Reading an antibody's interface with a glutaredoxin

The binder covers a patch of loops and neighbouring helices on a glutaredoxin from an unclassified Mesorhizobium, where charged, polar and nonpolar side chains lie close together. Every structure and outcome here is computed, and none has been measured.

Target sequence: MRKIEIYGRQGCTPCANAKKFCAEHGFNFVYRDVIEDPQARAEMLARNPKATTVPQIFIGDTLVGGYAELSGRPLNELQQMIGE

Starting antibody Fv: VH: EVQLQESGPSLVKPSQTLSLTCSVTGDSITSNRWSWIRKFPGNKLEYMGYISRKGHTYYHPSLKSRISITRDTSKNQYYLQLNSVTTEDTATYYCARFGFEYWGQGTSVTVSS VL: DIVLTQSPATLSVTPGDSVSLSCRASQSVGIHLHWYQQKSHESPRLLIKYANELASGIPSRFSGSGSGTDFTLSINSVETEDFGMYFCQQEGLDGYTFGGGTKLEIK

The two are predicted to dock like this:
């Protein structure tokens, strides 16, 4: 089973929406604050060097993108990406 | 309601340090990020930096060698220090809470001999 | 550094006109672009957040559009209280920069 990782920051509306989306659909997730945790910022940029905004959302090693990309995927695809 | 108010000198001599205080009421300075922004003559805005909930700072790269943002949580205040000022630092200085719905009134600072 | 270029620098209009103000980013900021109004001797006032989301208490004649590098603030039927400076601001990972501003003035 792969987890959802959300890199975000306080006061970021798309970041809050990503957390709400995961909670509403029962998806377990880990939230990493890139302002208050410098290691989280470094890890996010290592995993996606092209990132210019938050949130950056991963399922396992796969970059999903931001909130629009997460919420725009069919739920069955997201469930397959997470695994059993 | 959240309120912010800048205070400090209105006149600073070149090469000195500009020191400003932002006093916050209606919110705790440890609950959000708190910013300094300045407006130059000619209506140009510059984002100077912030202090985060846990005390991490961000500074605009052009200011990074001269700027310091600090806080005193017991007074619910945060501070700007800008070292080695020149006449180009003449501006109106604002404090603002991140989200930028709440700003101070601004304080005019002139750097002049 | 991300540079925000606003155009035009000055826009002269008559009350009742509808106008559009442009903001162009030197690289993509996604939807992380906000718009502010600043009148003489006042603090900036947030108008639009996240490209198109109207801030609390802002009249519906204001609207925003765009994503990536090209953004527009529109004012439908300008009112006399709308004259002043308008700034865009980005909040990407690499700082929080403002555009140079557009002055909206009475013709």
């Amino acid at each position: 089973m792969r987890k959802i990782e959300i890199y975000g920051r306080q006061g970021c509306t798309p970041c809050a929406n990503a957390k709400k989306f995961c909670a509403e659909h029962g998806f377990n997730f880990v939230y990493r604050d890139v302002i208050e945790d410098p290691q989280a910022r470094a890890e996010m940029l290592a995993r996606n060097p092209k990132a210019t905004t938050v949130p950056q959302i991963f399922i396992g090693d796969t970059l999903v993108g931001g909130y629009a990309e997460l919420s725009g995927r069919p739920l069955n695809e997201l469930q397959q990406m997470i695994g059993e | 309601e959240v309120q912010l108010q800048e205070s400090g000198p209105s006149l600073v001599k070149p090469s000195q340090t500009l020191s400003l205080t932002c006093s916050v009421t209606g919110d705790s300075i440890t609950s959000n990020r708190w910013s300094w922004i300045r407006k130059f003559p000619g209506n140009k805005l510059e984002y100077m930096g912030y202090i985060s909930r846990k005390g991490h700072t961000y500074y605009h790269p052009s200011l990074k060698s001269r700027i310091s943002i600090t806080r005193d949580t017991s007074k619910n205040q945060y501070y700007l220090q800008l070292n080695s000022v020149t006449t180009e630092d003449t501006a109106t200085y604002y404090c603002a809470r991140f989200g930028f719905e709440y700003w101070g009134q601004g304080t005019s600072v002139t750097v002049s001999s | 550094d991300i540079v925000l270029t606003q155009s035009p620098a000055t826009l002269s209009v008559t009350p009742g006109d509808s106008v559009s103000l442009s903001c162009r980013a030197s690289q993509s900021v996604g939807i992380h672009l906000h718009w502010y109004q600043q009148k003489s001797h006042e603090s900036p006032r947030l108008l639009i957040k996240y490209a198109n989301e109207l801030a609390s208490g802002i009249p519906s004649r204001f609207s925003g559009s765009g994503s990536g590098t090209d953004f527009t603030l529109s004012i439908n039927s300008v009112e006399t209280e709308d004259f002043g400076m308008y700034f865009c601001q980005q909040e990407g990972l690499d700082g929080y920069t403002f555009g140079g501003g557009t002055k909206l003035e009475i013709k």

Numbering runs sequentially along each chain, not by an antibody scheme. The starting design is the first running best.

Q: In trial 1, what does heavy-chain Arg33→Lys + light-chain Tyr50→Glu + light-chain Gly92→Ile do?

A: Predicted binding is much weaker, with no reliable placement on the target. Heavy-chain Arg33 had hydrogen-bonded to the target's Gln10 backbone. Light-chain Tyr50 had rested against target Thr13 and Pro14, a surface that probably suits a ring better than a charge. No single substitution can be blamed.

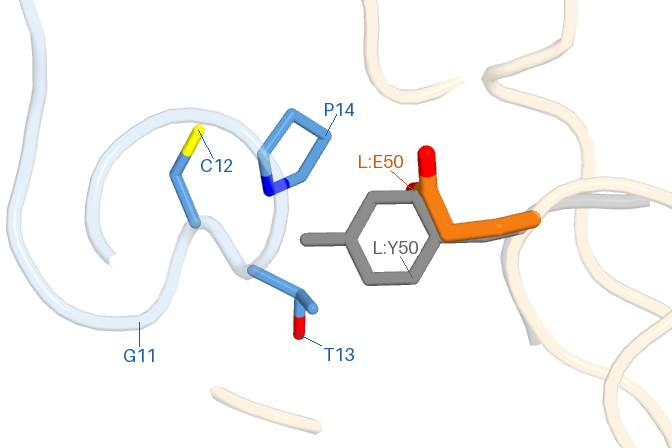
Light-chain Tyr50→Glu, overlaid on the earlier pose near target Gly11 to Pro14, with the old side chain gray, the new one orange and the target blue. In every panel, a dashed line is a polar contact in that particular model; the text counts only contacts that most of the models share.

Q: How does light-chain Tyr50→Arg + Asp94→Tyr fare in trial 2?

A: It gives much weaker predicted binding and no dependable pose. The light chain gives up both its ring beside target Pro14 and the CDR-L3 carboxylate that paired with target Arg41. Either loss could matter.

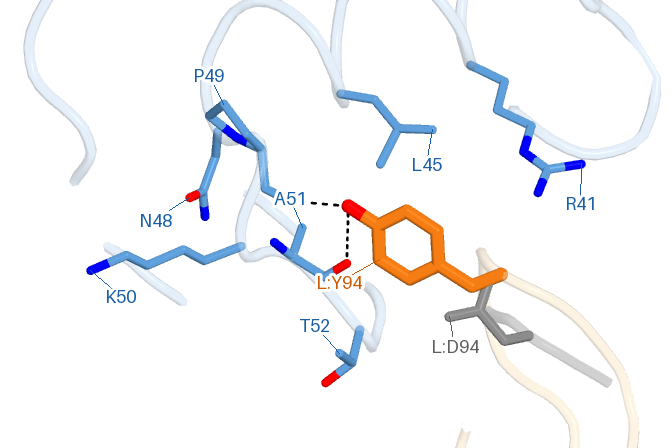
Light-chain Asp94→Tyr near target Arg41 and Leu45.

Q: What follows from heavy-chain His56→Tyr + light-chain Leu93→Ile in trial 3?

A: Predicted binding is stronger, and this becomes the running best. Heavy-chain Tyr56 still lies against target Glu36 and Pro38, without histidine's hydrogen bond. Light-chain Ile93 keeps leucine's contacts with target Met44, Ala51, Thr52 and Thr53. Hydrogen bonds to the target's Gln10 and Gly11 backbones also disappear, so any gain may come from shape.

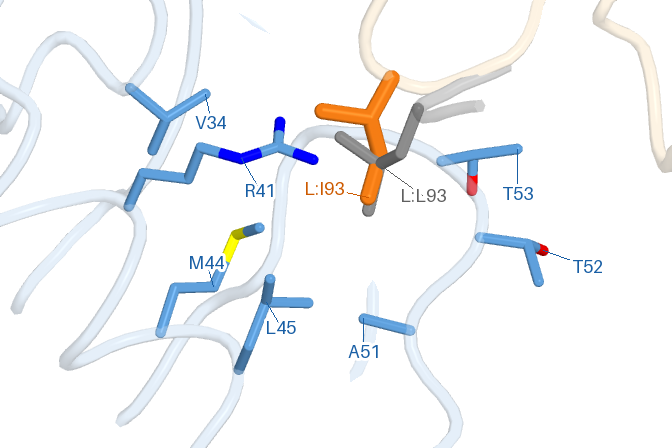
Light-chain Leu93→Ile among target Met44, Ala51, Thr52 and Thr53.

Q: Trial 4 makes heavy-chain Phe98→Asp + light-chain Ile31→Val. What happens?

A: The pair strengthens predicted binding and is carried forward. In CDR-H3, phenylalanine had leaned on target Gln10 and Gly11, which aspartate only grazes. Neither residue at light-chain position 31 holds a contact. An acid may suit the positive charge of nearby target Arg9, though no salt bridge appears in this model.

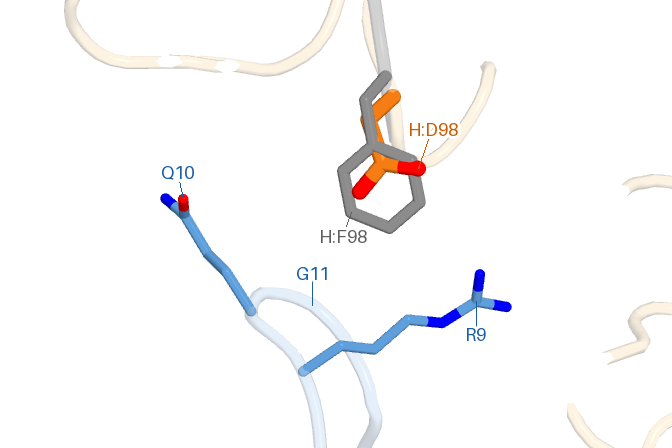
Heavy-chain Phe98→Asp beside target Arg9, Gln10 and Gly11.

Q: Where does trial 5, heavy-chain Arg53→Thr + light-chain Ile93→Val, land?

A: Predicted binding is weaker. In CDR-H2, threonine hydrogen-bonds to target Glu36 but loses arginine's contact with target Gln10 and its salt bridges to target Asp33 and Glu36. Valine adds a backbone hydrogen bond to target Arg41 but no longer meets target Ala51. Both side chains may be too short.

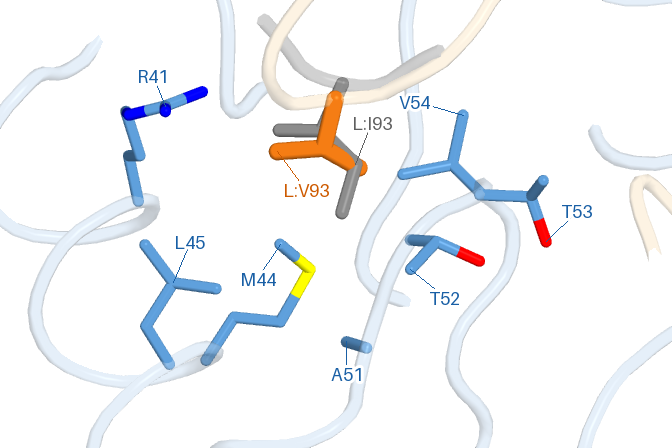
Light-chain Ile93→Val near target Arg41, Met44 and Ala51.

Q: What comes of heavy-chain Tyr50→Phe + heavy-chain Ser52→Arg + light-chain Tyr50→Phe in trial 6?

A: Binding is predicted to be much weaker, and the pose is uncertain. Both rings remain but lose their hydroxyls, including the one that can reach the target's Gly11 backbone. Heavy-chain Ser52 had hydrogen-bonded to target Glu36, and arginine may be too bulky there despite its complementary charge.

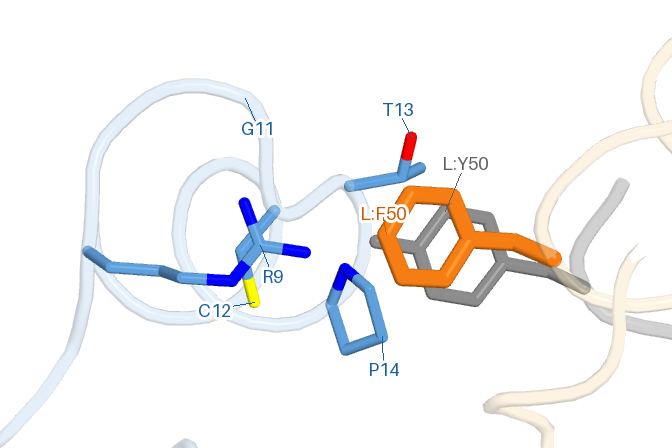
Light-chain Tyr50→Phe beside target Gly11, Thr13 and Pro14.

Q: Does heavy-chain Ser31→Arg + Arg33→Gln move the prediction in trial 7?

A: Predicted binding is about the same, so the running best stays. Heavy-chain position 31 only brushes target Gln10 either way. Glutamine removes a positive charge beside target Arg9 but also loses contact with it, and these CDR-H1 effects may cancel.

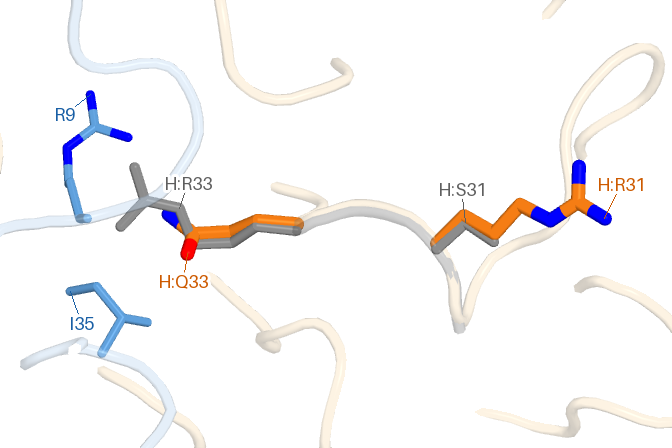
Heavy-chain Ser31→Arg + Arg33→Gln, with target Arg9 and Ile35.

Q: In trial 8, what is the effect of heavy-chain Tyr50→Lys + Arg53→His?

A: Predicted binding weakens. Lysine gives up tyrosine's contact with target Ile35 and brings positive charge near target Arg9. Histidine stays against target Glu36 but loses the salt bridges and the hydrogen bond to target Gln10. Heavy-chain Tyr58 newly engages target Ile35, apparently without making up the difference.

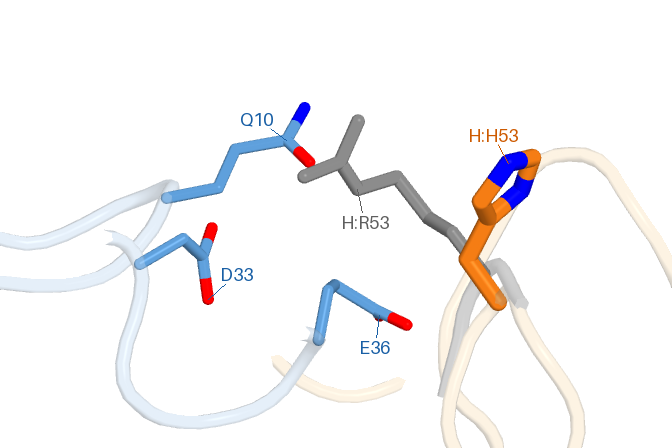
Heavy-chain Arg53→His near target Gln10, Asp33 and Glu36.

Q: How does trial 9 turn out, with light-chain Gly92→Arg + Asp94→Glu?

A: The result is weaker predicted binding. Glutamate preserves the salt bridge to target Arg41, and arginine settles against target Thr52. Between them, light-chain Ile93 loses target Ala51 and gains target Val54. The larger neighbours may distort CDR-L3, but the contacts offer no clear explanation.

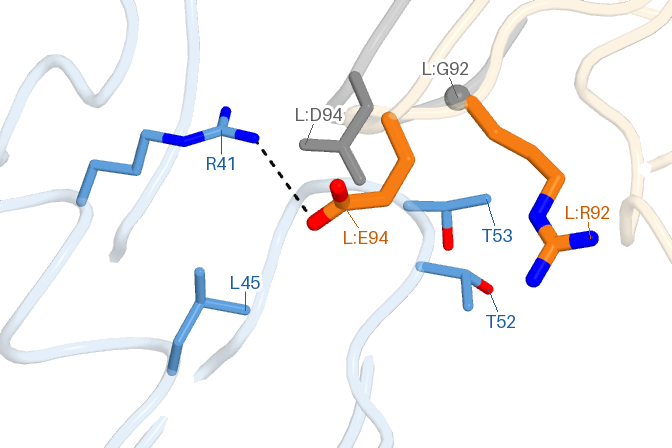
Light-chain Gly92→Arg + Asp94→Glu near target Arg41 and Thr52.

Q: What does light-chain Gly30→Phe + Gly95→Thr bring in trial 10?

A: Stronger predicted binding makes this the running best. Neither glycine had a lasting target contact. The new CDR-L1 ring lies against target Thr53, plausibly burying more surface. Threonine stays clear of the target, though it could help by stiffening CDR-L3.

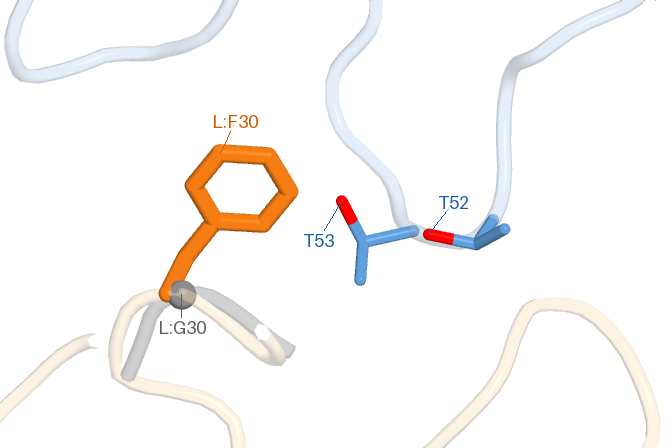
Light-chain Gly30→Phe beside target Thr52 and Thr53.

Q: Trial 11 pairs heavy-chain Ser52→Leu + light-chain Tyr50→Thr. What is the outcome?

A: Predicted binding is far weaker, with no trustworthy pose. Leucine cannot supply serine's hydrogen bond to target Glu36. Threonine is probably too small to cover target Cys12, Thr13 and Pro14 as tyrosine does.

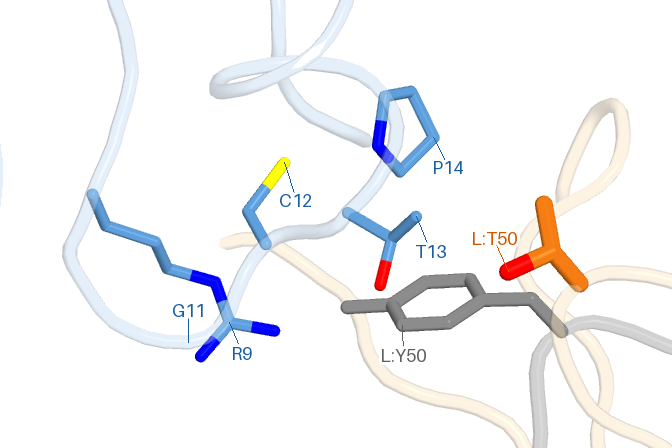
Light-chain Tyr50→Thr near target Cys12, Thr13 and Pro14.

Q: What happens in trial 12 with heavy-chain Arg53→Asn + heavy-chain Tyr56→Arg + light-chain Tyr50→Phe?

A: Predicted binding becomes much weaker. Asparagine keeps the hydrogen bond to target Gln10 but not the salt bridges, and the new arginine still meets target Glu36 and Pro38. Phenylalanine covers the same surface as tyrosine without bonding to the target's Gly11 backbone. Light-chain Tyr96 also releases target Arg9. These polar losses may add up, but none is isolated.

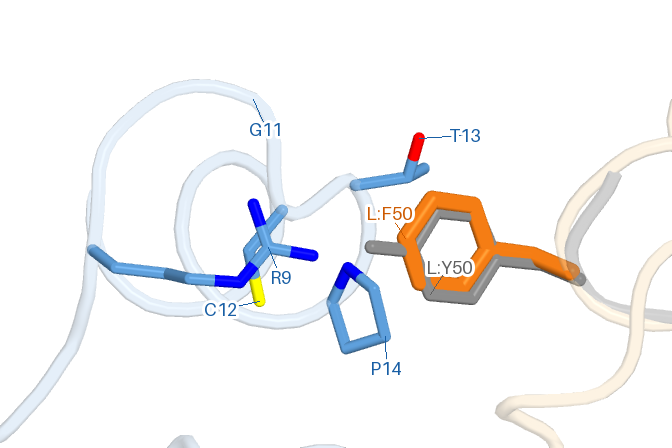
Light-chain Tyr50→Phe with target Gly11, Cys12, Thr13 and Pro14.

Q: How does heavy-chain Ser52→Arg + light-chain Ile93→Leu compare in trial 13?

A: It is much weaker in predicted binding. Arginine loses serine's bond to target Glu36 and only skims target Ile35 and Pro38. Its neighbour, heavy-chain Arg53, loses its salt bridge to target Asp33 and its backbone bond to target Glu36, suggesting that bulk displaces CDR-H2. Leucine also loses target Ala51.

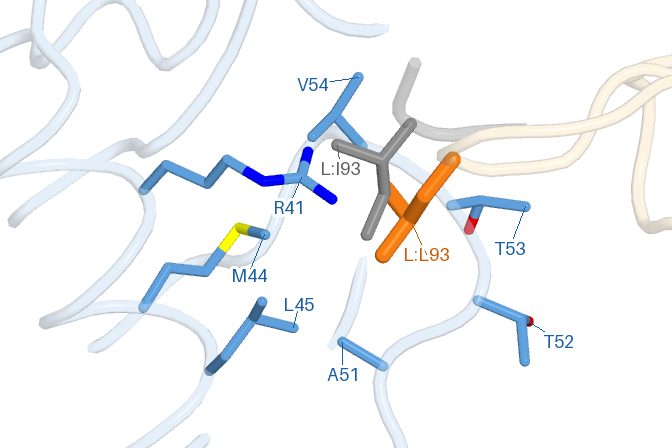
Light-chain Ile93→Leu among target Met44, Ala51, Thr52 and Thr53.

Q: What does trial 14 show for heavy-chain Asp98→Glu + light-chain Val29→Glu + light-chain Tyr96→Gln?

A: A large weakening of predicted binding. In the running best, heavy-chain Asp98 now forms a salt bridge with target Arg9, and light-chain Tyr96 hydrogen-bonds to the same arginine. Both links vanish, although glutamate keeps aspartate's charge, so geometry probably matters. Light-chain Glu29 finds no partner, and light-chain His32 loses its bond to the target's Val54 backbone.

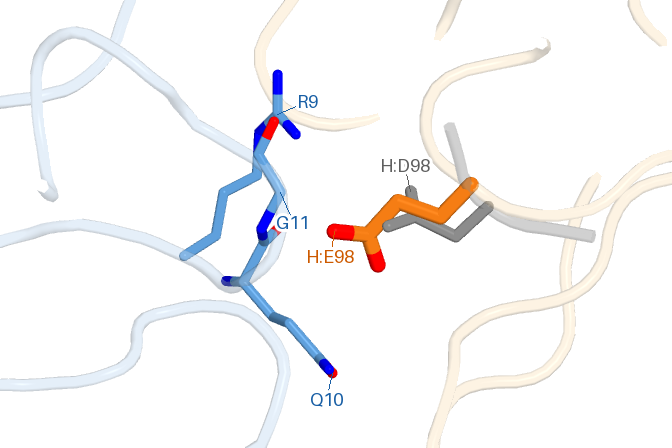
Heavy-chain Asp98→Glu beside target Arg9 and Gln10.

Q: In trial 15, how does heavy-chain Ser52→Leu + light-chain Phe30→Tyr do?

A: Predicted binding is weaker. Tyrosine keeps the ring contact with target Thr53. Leucine touches target Ile35 instead of bonding to target Glu36, and heavy-chain Arg53 and Lys54 lose their backbone bonds to that glutamate. The disturbed CDR-H2 is the likelier cause.

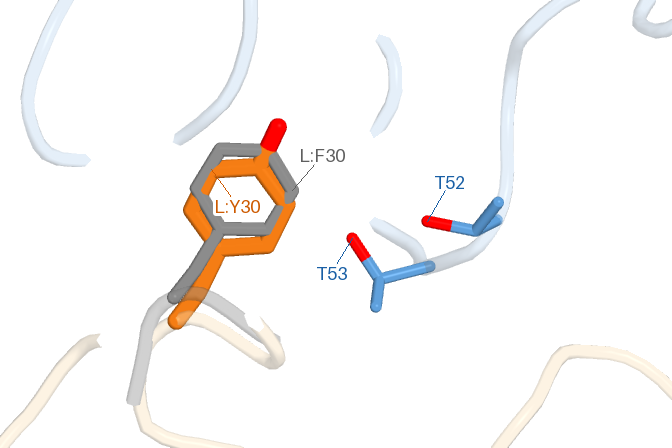
Light-chain Phe30→Tyr near target Thr52 and Thr53.

Q: What results from heavy-chain Arg33→Gln + Arg53→Asn in trial 16?

A: Predicted binding is essentially unchanged, and the running best stays. Glutamine removes the like charge near target Arg9. Asparagine loses the salt bridges and the bond to target Gln10 while keeping its backbone bond to target Glu36. Either the effects offset each other or those side-chain bonds contribute little.

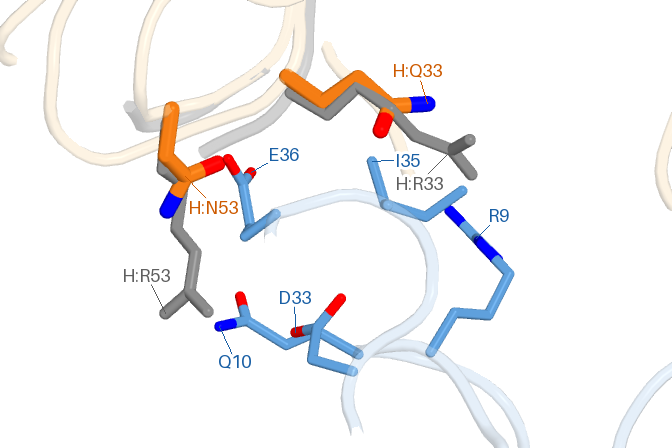
Heavy-chain Arg33→Gln + Arg53→Asn near target Arg9, Gln10, Asp33 and Glu36.

Q: And trial 17, heavy-chain Tyr50→Lys + Arg53→Lys + Gly99→Asp?

A: Predicted binding is stronger, and these substitutions are kept. Heavy-chain Lys53 retains the hydrogen bonds to target Gln10 and Glu36 without salt bridges. Unlike in trial 8, heavy-chain Lys50 stays against target Ile35, which heavy-chain Tyr58 also engages. Heavy-chain Asp99 has no lasting target contact but may offset the positive charge gathered around target Arg9, which loses its salt bridge to light-chain Glu91. The credit cannot be divided.

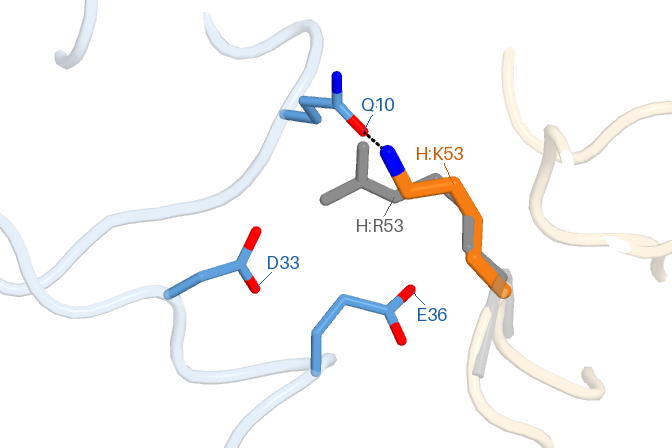
Heavy-chain Arg53→Lys near target Gln10, Asp33 and Glu36.

The overall best combines the substitutions of trials 3, 4, 10 and 17, and its predicted binding is much stronger than that of the starting design.

Final Fv: VH: EVQLQESGPSLVKPSQTLSLTCSVTGDSITSNRWSWIRKFPGNKLEYMGKISKKGYTYYHPSLKSRISITRDTSKNQYYLQLNSVTTEDTATYYCARDDFEYWGQGTSVTVSS VL: DIVLTQSPATLSVTPGDSVSLSCRASQSVFVHLHWYQQKSHESPRLLIKYANELASGIPSRFSGSGSGTDFTLSINSVETEDFGMYFCQQEGIDTYTFGGGTKLEIK

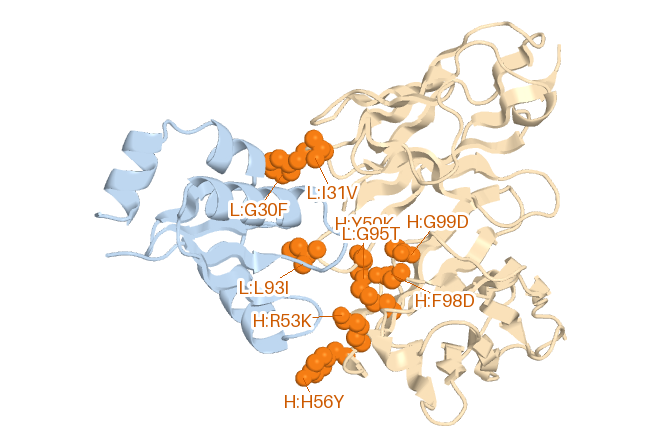
The whole final complex, with the target pale blue, the binder pale orange and the side chains that differ from the start as orange spheres.

What this target wants has to be inferred from combined substitutions. Around target Ile35, Glu36 and Pro38, the predictions favor a small hydrogen-bonding serine at heavy-chain 52, backbone bonds from heavy-chain 53 and 54, and tyrosines at heavy-chain 56 and 58. Arginine or lysine at heavy-chain 53 reaches target Gln10, and salt bridges from that position appear dispensable. Target Arg9 is best met by heavy-chain Asp98 and light-chain Tyr96, and target Arg41 by light-chain Asp94.

For the less charged surfaces, the predictions favor light-chain Tyr50 over target Cys12 to Pro14, light-chain Ile93 between target Met44 and Ala51 to Thr53, and light-chain Phe30 and His32 against target Thr53. They argue against bulk at heavy-chain 52, replacing light-chain Tyr50, and lengthening either arginine-binding aspartate to glutamate, since every variant carrying such a substitution has weaker predicted binding.